The starting design is an antibody Fv with no reliably predicted way of sitting on its target, a DUF2470 domain-containing protein from Candidatus Kaiserbacteria bacterium. All structures here are computed, and every binding verdict is read from those models rather than measured.

Target sequence: MEKAVLYKVKPGQWNTWKEWCTEINTTLREEAILTLEEEQVLHELALGFSLGDDQYVIGFMQGECLPANTAHEINQKHRNMREQCLEKIDYAETLYNIQR

Starting design: VH: EVKLHQSGAELVNPGASVKISCKAPGYDITSFRIEWVKQRPGHGLEWIGEISPSYDTINYNEKFKDKATFTADTSSNTAYMQLSSLTSDDSAVYYCAKSQLEYWGQGTTVTVSS VL: DIELTQSPSSMYASLGERVTITCKASQDIEEYLNWFQQKPGKSPKTLIYHASRLQDGVPSRFSGSGSGQDYSLIISSLEFEDMGIYYCLQLGVYPSTFGGGTKLELK

The predicted pose of the binder on its target:
Amino acid sequence: MEKAVLYKVKPGQWNTWKEWCTEINTTLREEAILTLEEEQVLHELALGFSLGDDQYVIGFMQGECLPANTAHEINQKHRNMREQCLEKIDYAETLYNIQR
Amino acid sequence: EVKLHQSGAELVNPGASVKISCKAPGYDITSFRIEWVKQRPGHGLEWIGEISPSYDTINYNEKFKDKATFTADTSSNTAYMQLSSLTSDDSAVYYCAKSQLEYWGQGTTVTVSS
Amino acid sequence: DIELTQSPSSMYASLGERVTITCKASQDIEEYLNWFQQKPGKSPKTLIYHASRLQDGVPSRFSGSGSGQDYSLIISSLEFEDMGIYYCLQLGVYPSTFGGGTKLELK
């Protein structure tokens, strides 16, 4: 299955969110990959964009997408950073999915 | 479809222990999380916890941390739940289930004699 | 722990009737909510996972909706085989927790 969530970035939190994403992509990358294997997530990505003065994030996952295991500190910190930096707006509806 | 097979019904004395097994024929138990659930008439369902064998992690419901012990034996492809210091409150049907509780075992009835 | 408040606790309904069962979580569970059916003496059977996704082999008259804290299971046209107890459960926050159940009986 695929799961996509739209977030609005809370005022003043864009740089904090990007710094966390950089940490996931660099110093925490191997740990993040292990959590994706446990969650049976084949592909995870976070996309950012601006509309006017506001910033938005699309969080995307593909796979079985099991719930995160919060016994792992990386998953707790990720949840805490989402709560600090992001406001969930809605889930995206899949209109079509074509893979080669 | 995944079919989980549990060990048979148990009649046990107060203060004893019981060990319930859970197998998934045709699947490697390290490929998913194994959930354990207790069901009593009039008390609904209670999540006991889960074991993730590939990642050596266990999450117990705090209510059951001194009652239940999860193990997995990858060589026999079997997960286990041991219940200790049994009382009449432990008389219930116990289920194992695949990740996200998608597929359930047939249940194991444990009866603690009075 | 997340409390799931399921409504109603029991109901009678006629064949062909639209049935709605609700589940309210005490906090946001990120749509990690399942619905399952249990018939007397049988193991649970999952109907809906991740709030709105139909499990394989489940008839299309079953559907789920909701987000955040508020979720619903809908049976569009009740059939005789749908008698049993329906439960919601959340998997978004440890420990996982269950609703109290809804006993559905045919008139």

Binder residues are marked heavy or light and numbered sequentially along each chain, not by an antibody scheme. Each round is compared with the baseline, the best design so far.

Round 1. What happens with heavy F32L/R33G and light Y49F?

Prediction: The set is computed to be unfavorable. It removes an aromatic ring and a positive charge from CDR-H1 and a hydroxyl from the light framework. Neither design docks reliably, so contacts cannot explain the result.

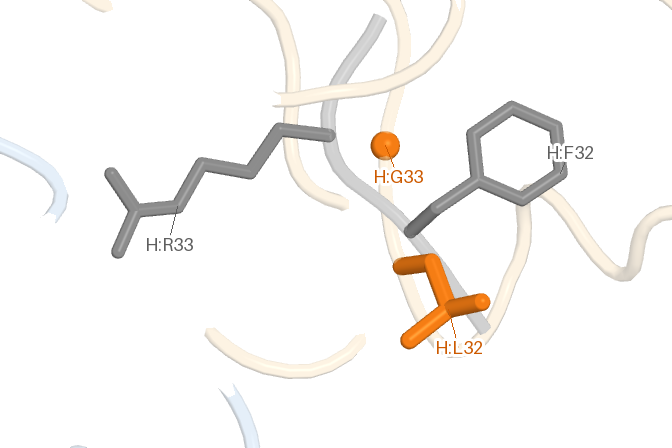
Heavy R33G/F32L in an overlay with no target residue close enough to draw; close-ups show old side chains in gray, new ones in orange and target residues in blue. Each close-up shows one of several predicted models, with close polar atoms joined by dashes; the text counts only contacts that most of the models share.

Round 2. How do heavy Y55W/Q100P and light E31Q fare?

Prediction: Predicted affinity falls. CDR-H2 gains a larger ring, CDR-H3 a rigid proline, and CDR-L1 loses a charge. The binder's placement remains uncertain, leaving the cause open.

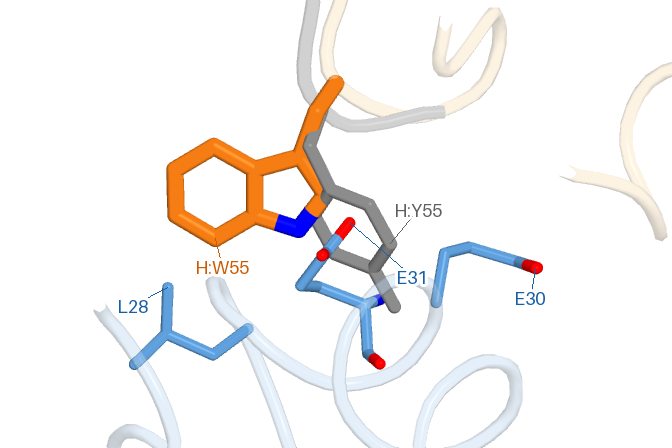
Heavy Y55W in an overlay beside target Leu28, Glu30 and Glu31.

Round 3. What follows from heavy F32Y/R33K/S52G?

Prediction: This variant is predicted to bind more weakly. The CDR-H1 mutations are conservative, while CDR-H2 loses a hydroxyl. Again there is no dependable interface to interpret.

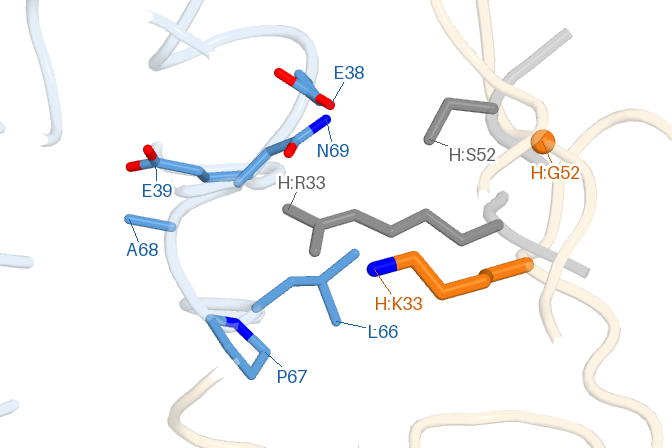
Heavy R33K/S52G near target Glu38 and Leu66 through Asn69.

Round 4. What does heavy S54K/S99M/Q100G do?

Prediction: Predicted affinity rises sharply, and this becomes the baseline. A defined pose emerges, with heavy Met99 in CDR-H3 resting against target Pro67, a natural nonpolar pairing. Heavy Lys54 and Gly100 make no consistent contact. Glycine may give the loop room to settle, but the gain belongs to all three mutations together.

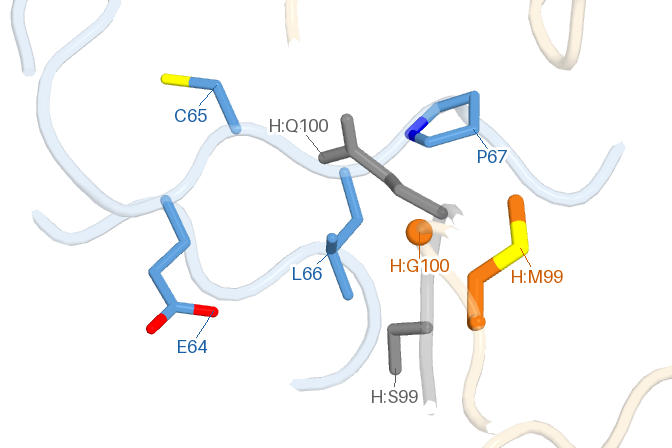
Heavy Q100G/S99M beside target Glu64 through Pro67.

Round 5. What about heavy K54S/M99S/L101P?

Prediction: Affinity is computed to fall. Heavy Ser99 meets target Leu66, whereas methionine lay against Pro67. Heavy positions 54 and 101 stay off the target, while heavy Gly100 gains a backbone hydrogen bond to target Gln40. A pose survives both reversions, so neither heavy Lys54 nor Met99 appears essential for docking.

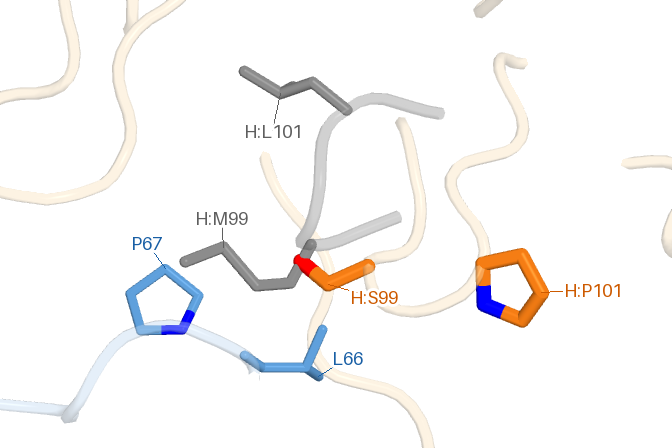
Heavy M99S/L101P with target Leu66 and Pro67.

Round 6. How does the design respond to heavy Y55D and light R53S/G92L?

Prediction: It is predicted to bind much more weakly. Heavy Tyr55 lies against target Glu37 and Glu38, hydrogen-bonding to the former; aspartate only grazes target His72 and is probably unwelcome near those acids. Light Ser53 keeps little of arginine's contact with target Met1. Light Leu92 preserves the backbone bond to target Arg79, but light Tyr94 slips off target Asn69.

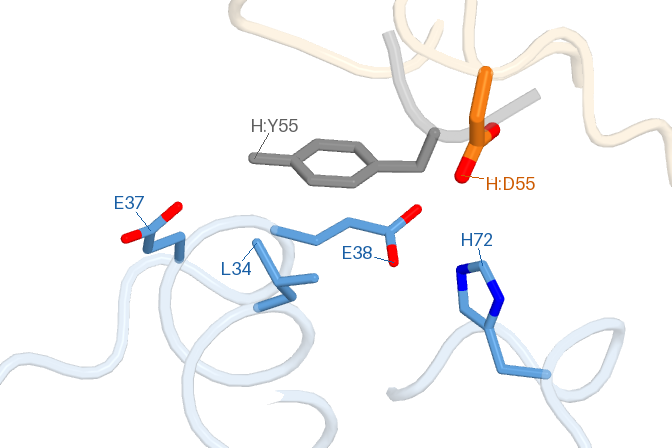
Heavy Y55D among target Leu34, Glu37, Glu38 and His72.

Round 7. Where do heavy Y55R/N59L and light G92M lead?

Prediction: Predicted affinity is essentially unchanged, and the baseline stays. Heavy Arg55 suits the acidic helix, forming a salt bridge with target Glu38 and hydrogen bonds to His72 and the Leu34 backbone. Heavy Leu59 trades a hydrogen bond to target Asn69 for contact with Ala71. Light Met92 keeps its backbone bond, while light Tyr94 loses its packing. Gains and losses may cancel.

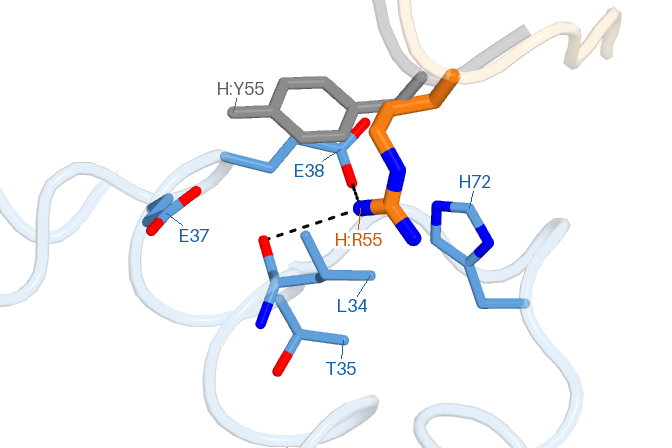
Heavy Y55R with target Leu34, Glu37, Glu38 and His72.

Round 8. What comes of heavy R33W/S52I and light H50D?

Prediction: The combination is computed to be strongly unfavorable, and docking becomes uncertain. In the baseline, heavy Arg33 contacts target Glu38 and bonds to the Pro67 backbone, heavy Ser52 hydrogen-bonds to Glu38, and light His50 lies against target Met1 and Lys3. Bulky, largely nonpolar replacements plausibly fit poorly around that glutamate.

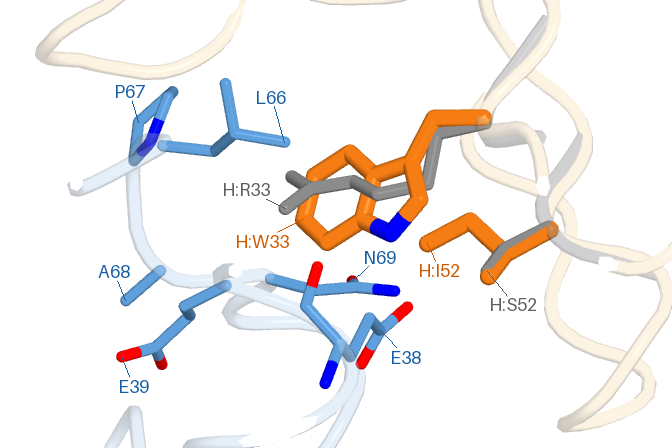
Heavy R33W/S52I in an overlay near target Glu38 and Leu66 through Asn69.

Round 9. What is the effect of heavy D28T/M99A/L101F?

Prediction: The design is predicted to bind more tightly and becomes the baseline. Heavy Ala99 gives up target Pro67 and only brushes Leu66, while heavy positions 28 and 101 have no lasting contact before or after. The benefit may be indirect: heavy Lys98 gains a salt bridge to target Glu64, although light Glu31 loses its hydrogen bond to target Tyr91.

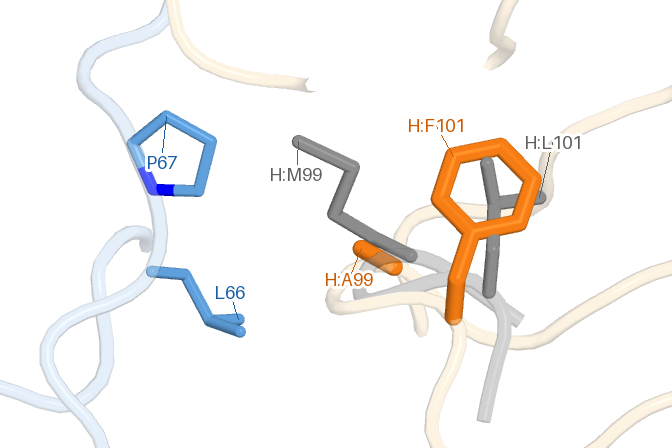
Heavy M99A/L101F beside target Leu66 and Pro67.

Round 10. How do heavy S52D and light L91V/Y94N play out?

Prediction: Predicted affinity falls steeply. Heavy position 52 goes from hydrogen-bonding with target Glu38 to placing a negative charge beside it, a likely source of repulsion. In CDR-L3, light Val91 still touches target Pro67, while light Asn94 exchanges the ring's packing against target Asn69 for a hydrogen bond to Thr70. The heavy Lys98 salt bridge also disappears.

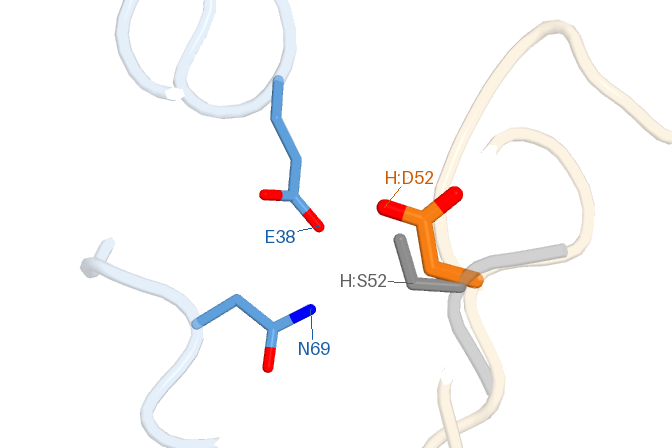
Heavy S52D with target Glu38 and Asn69.

Round 11. What happens with light D28I/Y32F/Y94E?

Prediction: Much weaker binding is predicted, with no trustworthy placement. In the baseline, light Asp28 forms a salt bridge with target Lys88, light Tyr32 leans on target Pro67 and light Tyr94 on target Asn69. Isoleucine cannot pair with a charge and glutamate offers no ring, so either could matter, as could the hydroxyl lost from light position 32.

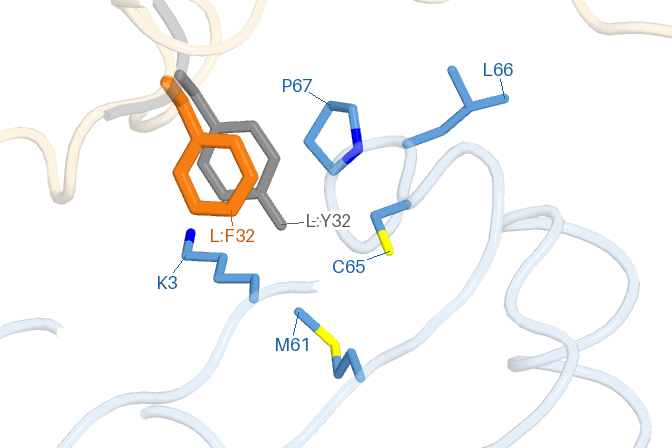
Light Y32F in an overlay near target Lys3, Met61 and Cys65 through Pro67.

Round 12. What about heavy N59D and light L91Y/G92P?

Prediction: These mutations are computed to be very unfavorable, and the pose is no longer dependable. Proline lacks a backbone NH and restricts the loop, which may disrupt the bond from light position 92 to target Arg79. Tyrosine may crowd target Pro67 where light Leu91 sat, and heavy Asp59 adds charge where asparagine bonded to target Asn69.

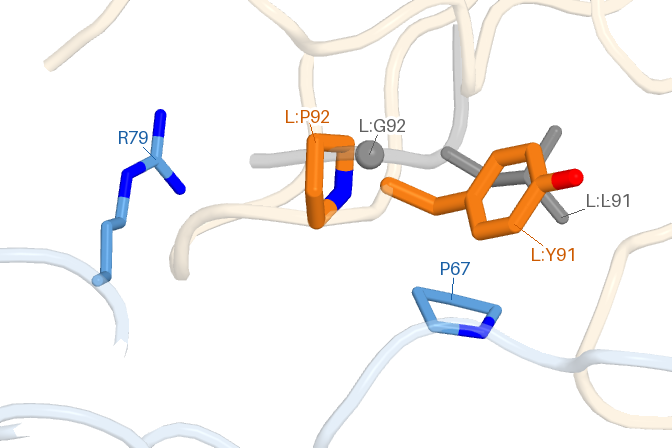
Light G92P/L91Y with target Pro67 and Arg79.

Round 13. How does heavy N59V/A99M/F101P fare?

Prediction: Predicted affinity rises, and the set is carried forward as the baseline. Heavy Met99 returns to target Pro67, while heavy Val59 gives up the bond to target Asn69 and skims Ala71. Heavy Pro101 makes no regular contact, but as in round 5 it coincides with heavy Gly100 bonding to target Gln40, suggesting that it shapes the loop.

Heavy Arg33 and Thr57 gain packing against target Asn69 and His72, respectively. Target Glu64 loses its salt bridge with heavy Lys98, but also its unfavorable closeness to heavy Glu102.

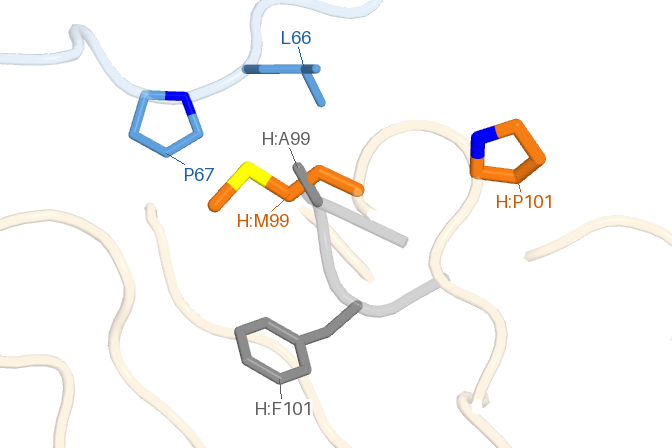
Heavy A99M/F101P next to target Leu66 and Pro67.

Round 14. What follows from heavy Y55H and light E31V/H50F?

Prediction: The variant is predicted to bind far more weakly. Heavy His55 keeps contact with target Glu38 but not Glu37. Light Val31 still touches target Tyr91, yet loses glutamate's hydrogen bond to it and the salt bridge to Lys3. Light Phe50 shifts from target Met1, Lys3 and Cys65 to Leu66 and Pro67, and light Tyr49 releases target Glu64. New salt bridges from heavy Lys54 and light Glu30 apparently cannot compensate.

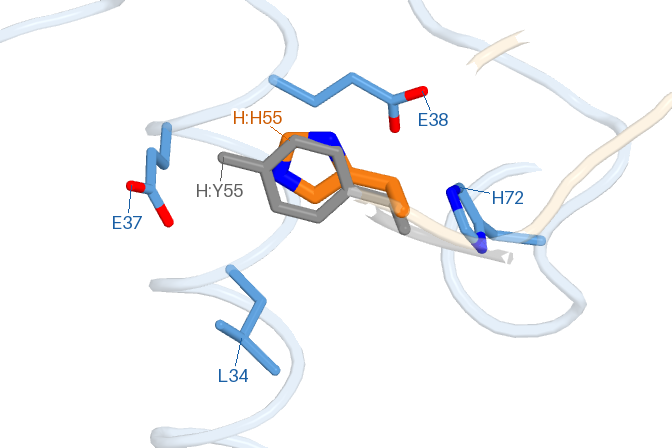
Heavy Y55H near target Leu34, Glu37, Glu38 and His72.

Round 15. What do heavy R33I and light Y49N/H50F bring?

Prediction: A large fall in affinity is predicted. Heavy Ile33 loses arginine's bond to the target Pro67 backbone and only grazes Glu38 and Leu66. Light Asn49, shorter than tyrosine, no longer bonds to target Glu64, although light Arg53 picks up a salt bridge there. Light Phe50 keeps histidine's contacts this time, which points suspicion toward the other two mutations.

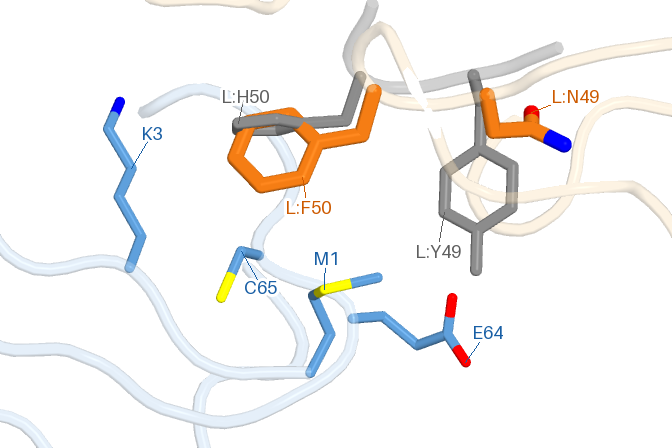
Light H50F/Y49N with target Met1, Lys3, Glu64 and Cys65.

Round 16. What is the result of heavy F32L and light Y49P/Y94A?

Prediction: Removing these three rings is computed to be unfavorable. Heavy Leu32 loses a faint touch on target Gln40, and light Pro49 cannot supply the hydrogen bond to target Glu64. Light Ala94 gives up both packing and hydrogen bonding with target Asn69, merely brushing Thr70. Heavy Glu50 also ends up near target Glu38, like charge against like.

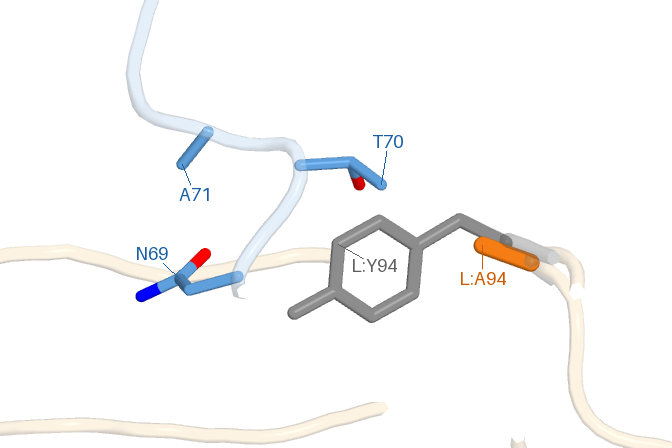
Light Y94A beside target Asn69, Thr70 and Ala71.

Round 17. How do light R53Y/G92T/Y94W compare?

Prediction: Binding is predicted to weaken. Light Tyr53 keeps contact with target Met1 and adds a bond to the Glu2 backbone, while light Thr92 retains the backbone bond to target Arg79. Light Trp94 spreads over target Asn69, Thr70 and Ala71 but loses tyrosine's hydrogen bond, and light Tyr49 lets go of target Glu64. Broader packing seems not to repay those polar losses.

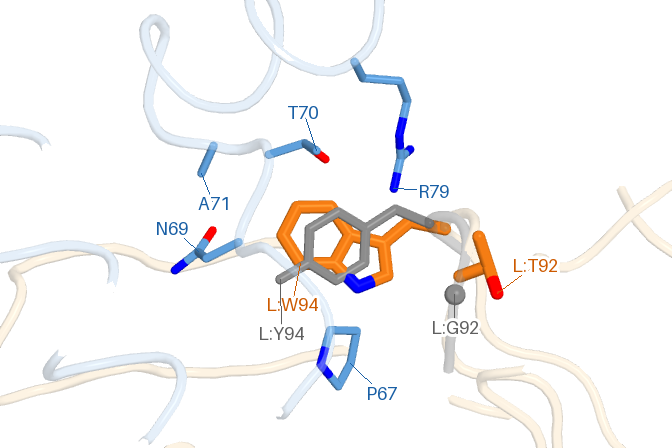
Light Y94W/G92T with target Pro67, Asn69 through Ala71, and Arg79.

Round 18. What happens with heavy E50L/Y55H/G100L?

Prediction: Predicted affinity falls a long way. Heavy position 50 scarcely reaches target Asn69 either way. Heavy His55 bonds to the backbones of target Leu34 and Glu38 but again leaves Glu37. Heavy Leu100 swaps glycine's backbone bond to target Gln40 for packing against Gln40, Glu64 and Leu66, and light Tyr49 loses its bond to Glu64. The added bulk may disturb this polar corner.

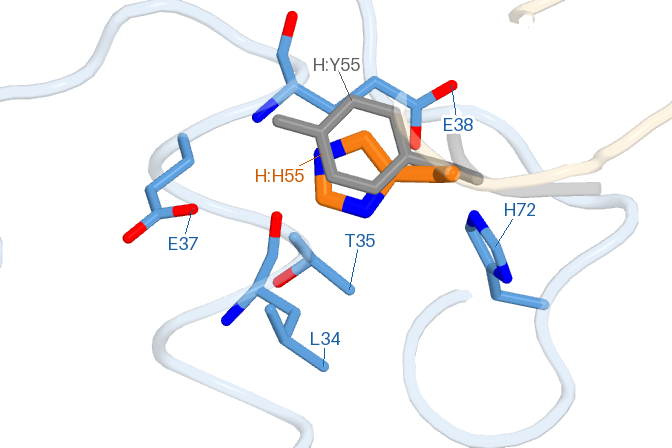
Heavy Y55H beside target Leu34, Thr35, Glu37, Glu38 and His72.

The best design overall comes from round 13 and carries heavy D28T/S54K/N59V/S99M/Q100G/L101P, with the light chain unchanged. It has a confidently modelled interface and is predicted to bind much more tightly than the start.

Final design: VH: EVKLHQSGAELVNPGASVKISCKAPGYTITSFRIEWVKQRPGHGLEWIGEISPKYDTIVYNEKFKDKATFTADTSSNTAYMQLSSLTSDDSAVYYCAKMGPEYWGQGTTVTVSS VL: DIELTQSPSSMYASLGERVTITCKASQDIEEYLNWFQQKPGKSPKTLIYHASRLQDGVPSRFSGSGSGQDYSLIISSLEFEDMGIYYCLQLGVYPSTFGGGTKLELK

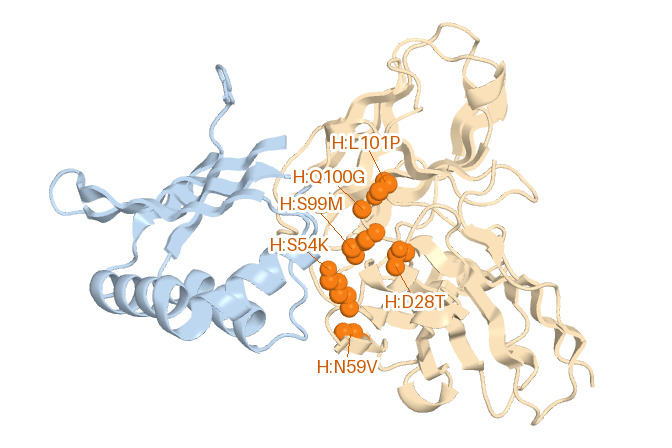
The whole final complex, with the target pale blue, the binder pale orange and side chains that differ from the start as orange spheres.

Because mutations always arrive in groups, the preferences at single positions are inferences. Against the target's acidic helix at Glu37 and Glu38, the predictions favor hydrogen-bond donors: heavy Arg33, a small Ser52, and Tyr55, where arginine also appears tolerable. Along the target loop from Leu66 to His72, they favor packing by light Tyr32, light Tyr94 and heavy Thr57, the latter two also bonding to Asn69. Heavy position 99 accepts methionine or alanine, depending on context. Heavy Gly100 and light Gly92 provide backbone bonds to target Gln40 and Arg79.

Opposite target Lys88, Arg82 and Lys3, the predictions favor acids at light Asp28, Glu30 and Glu31, with light His50 and Arg53 covering target Met1 and light Tyr49 reaching target Glu64. They argue against acids at heavy 52 or 55, histidine at heavy 55, bulk at heavy 100, proline at light 92, and trading this interface's hydrogen bonds and salt bridges for nonpolar bulk.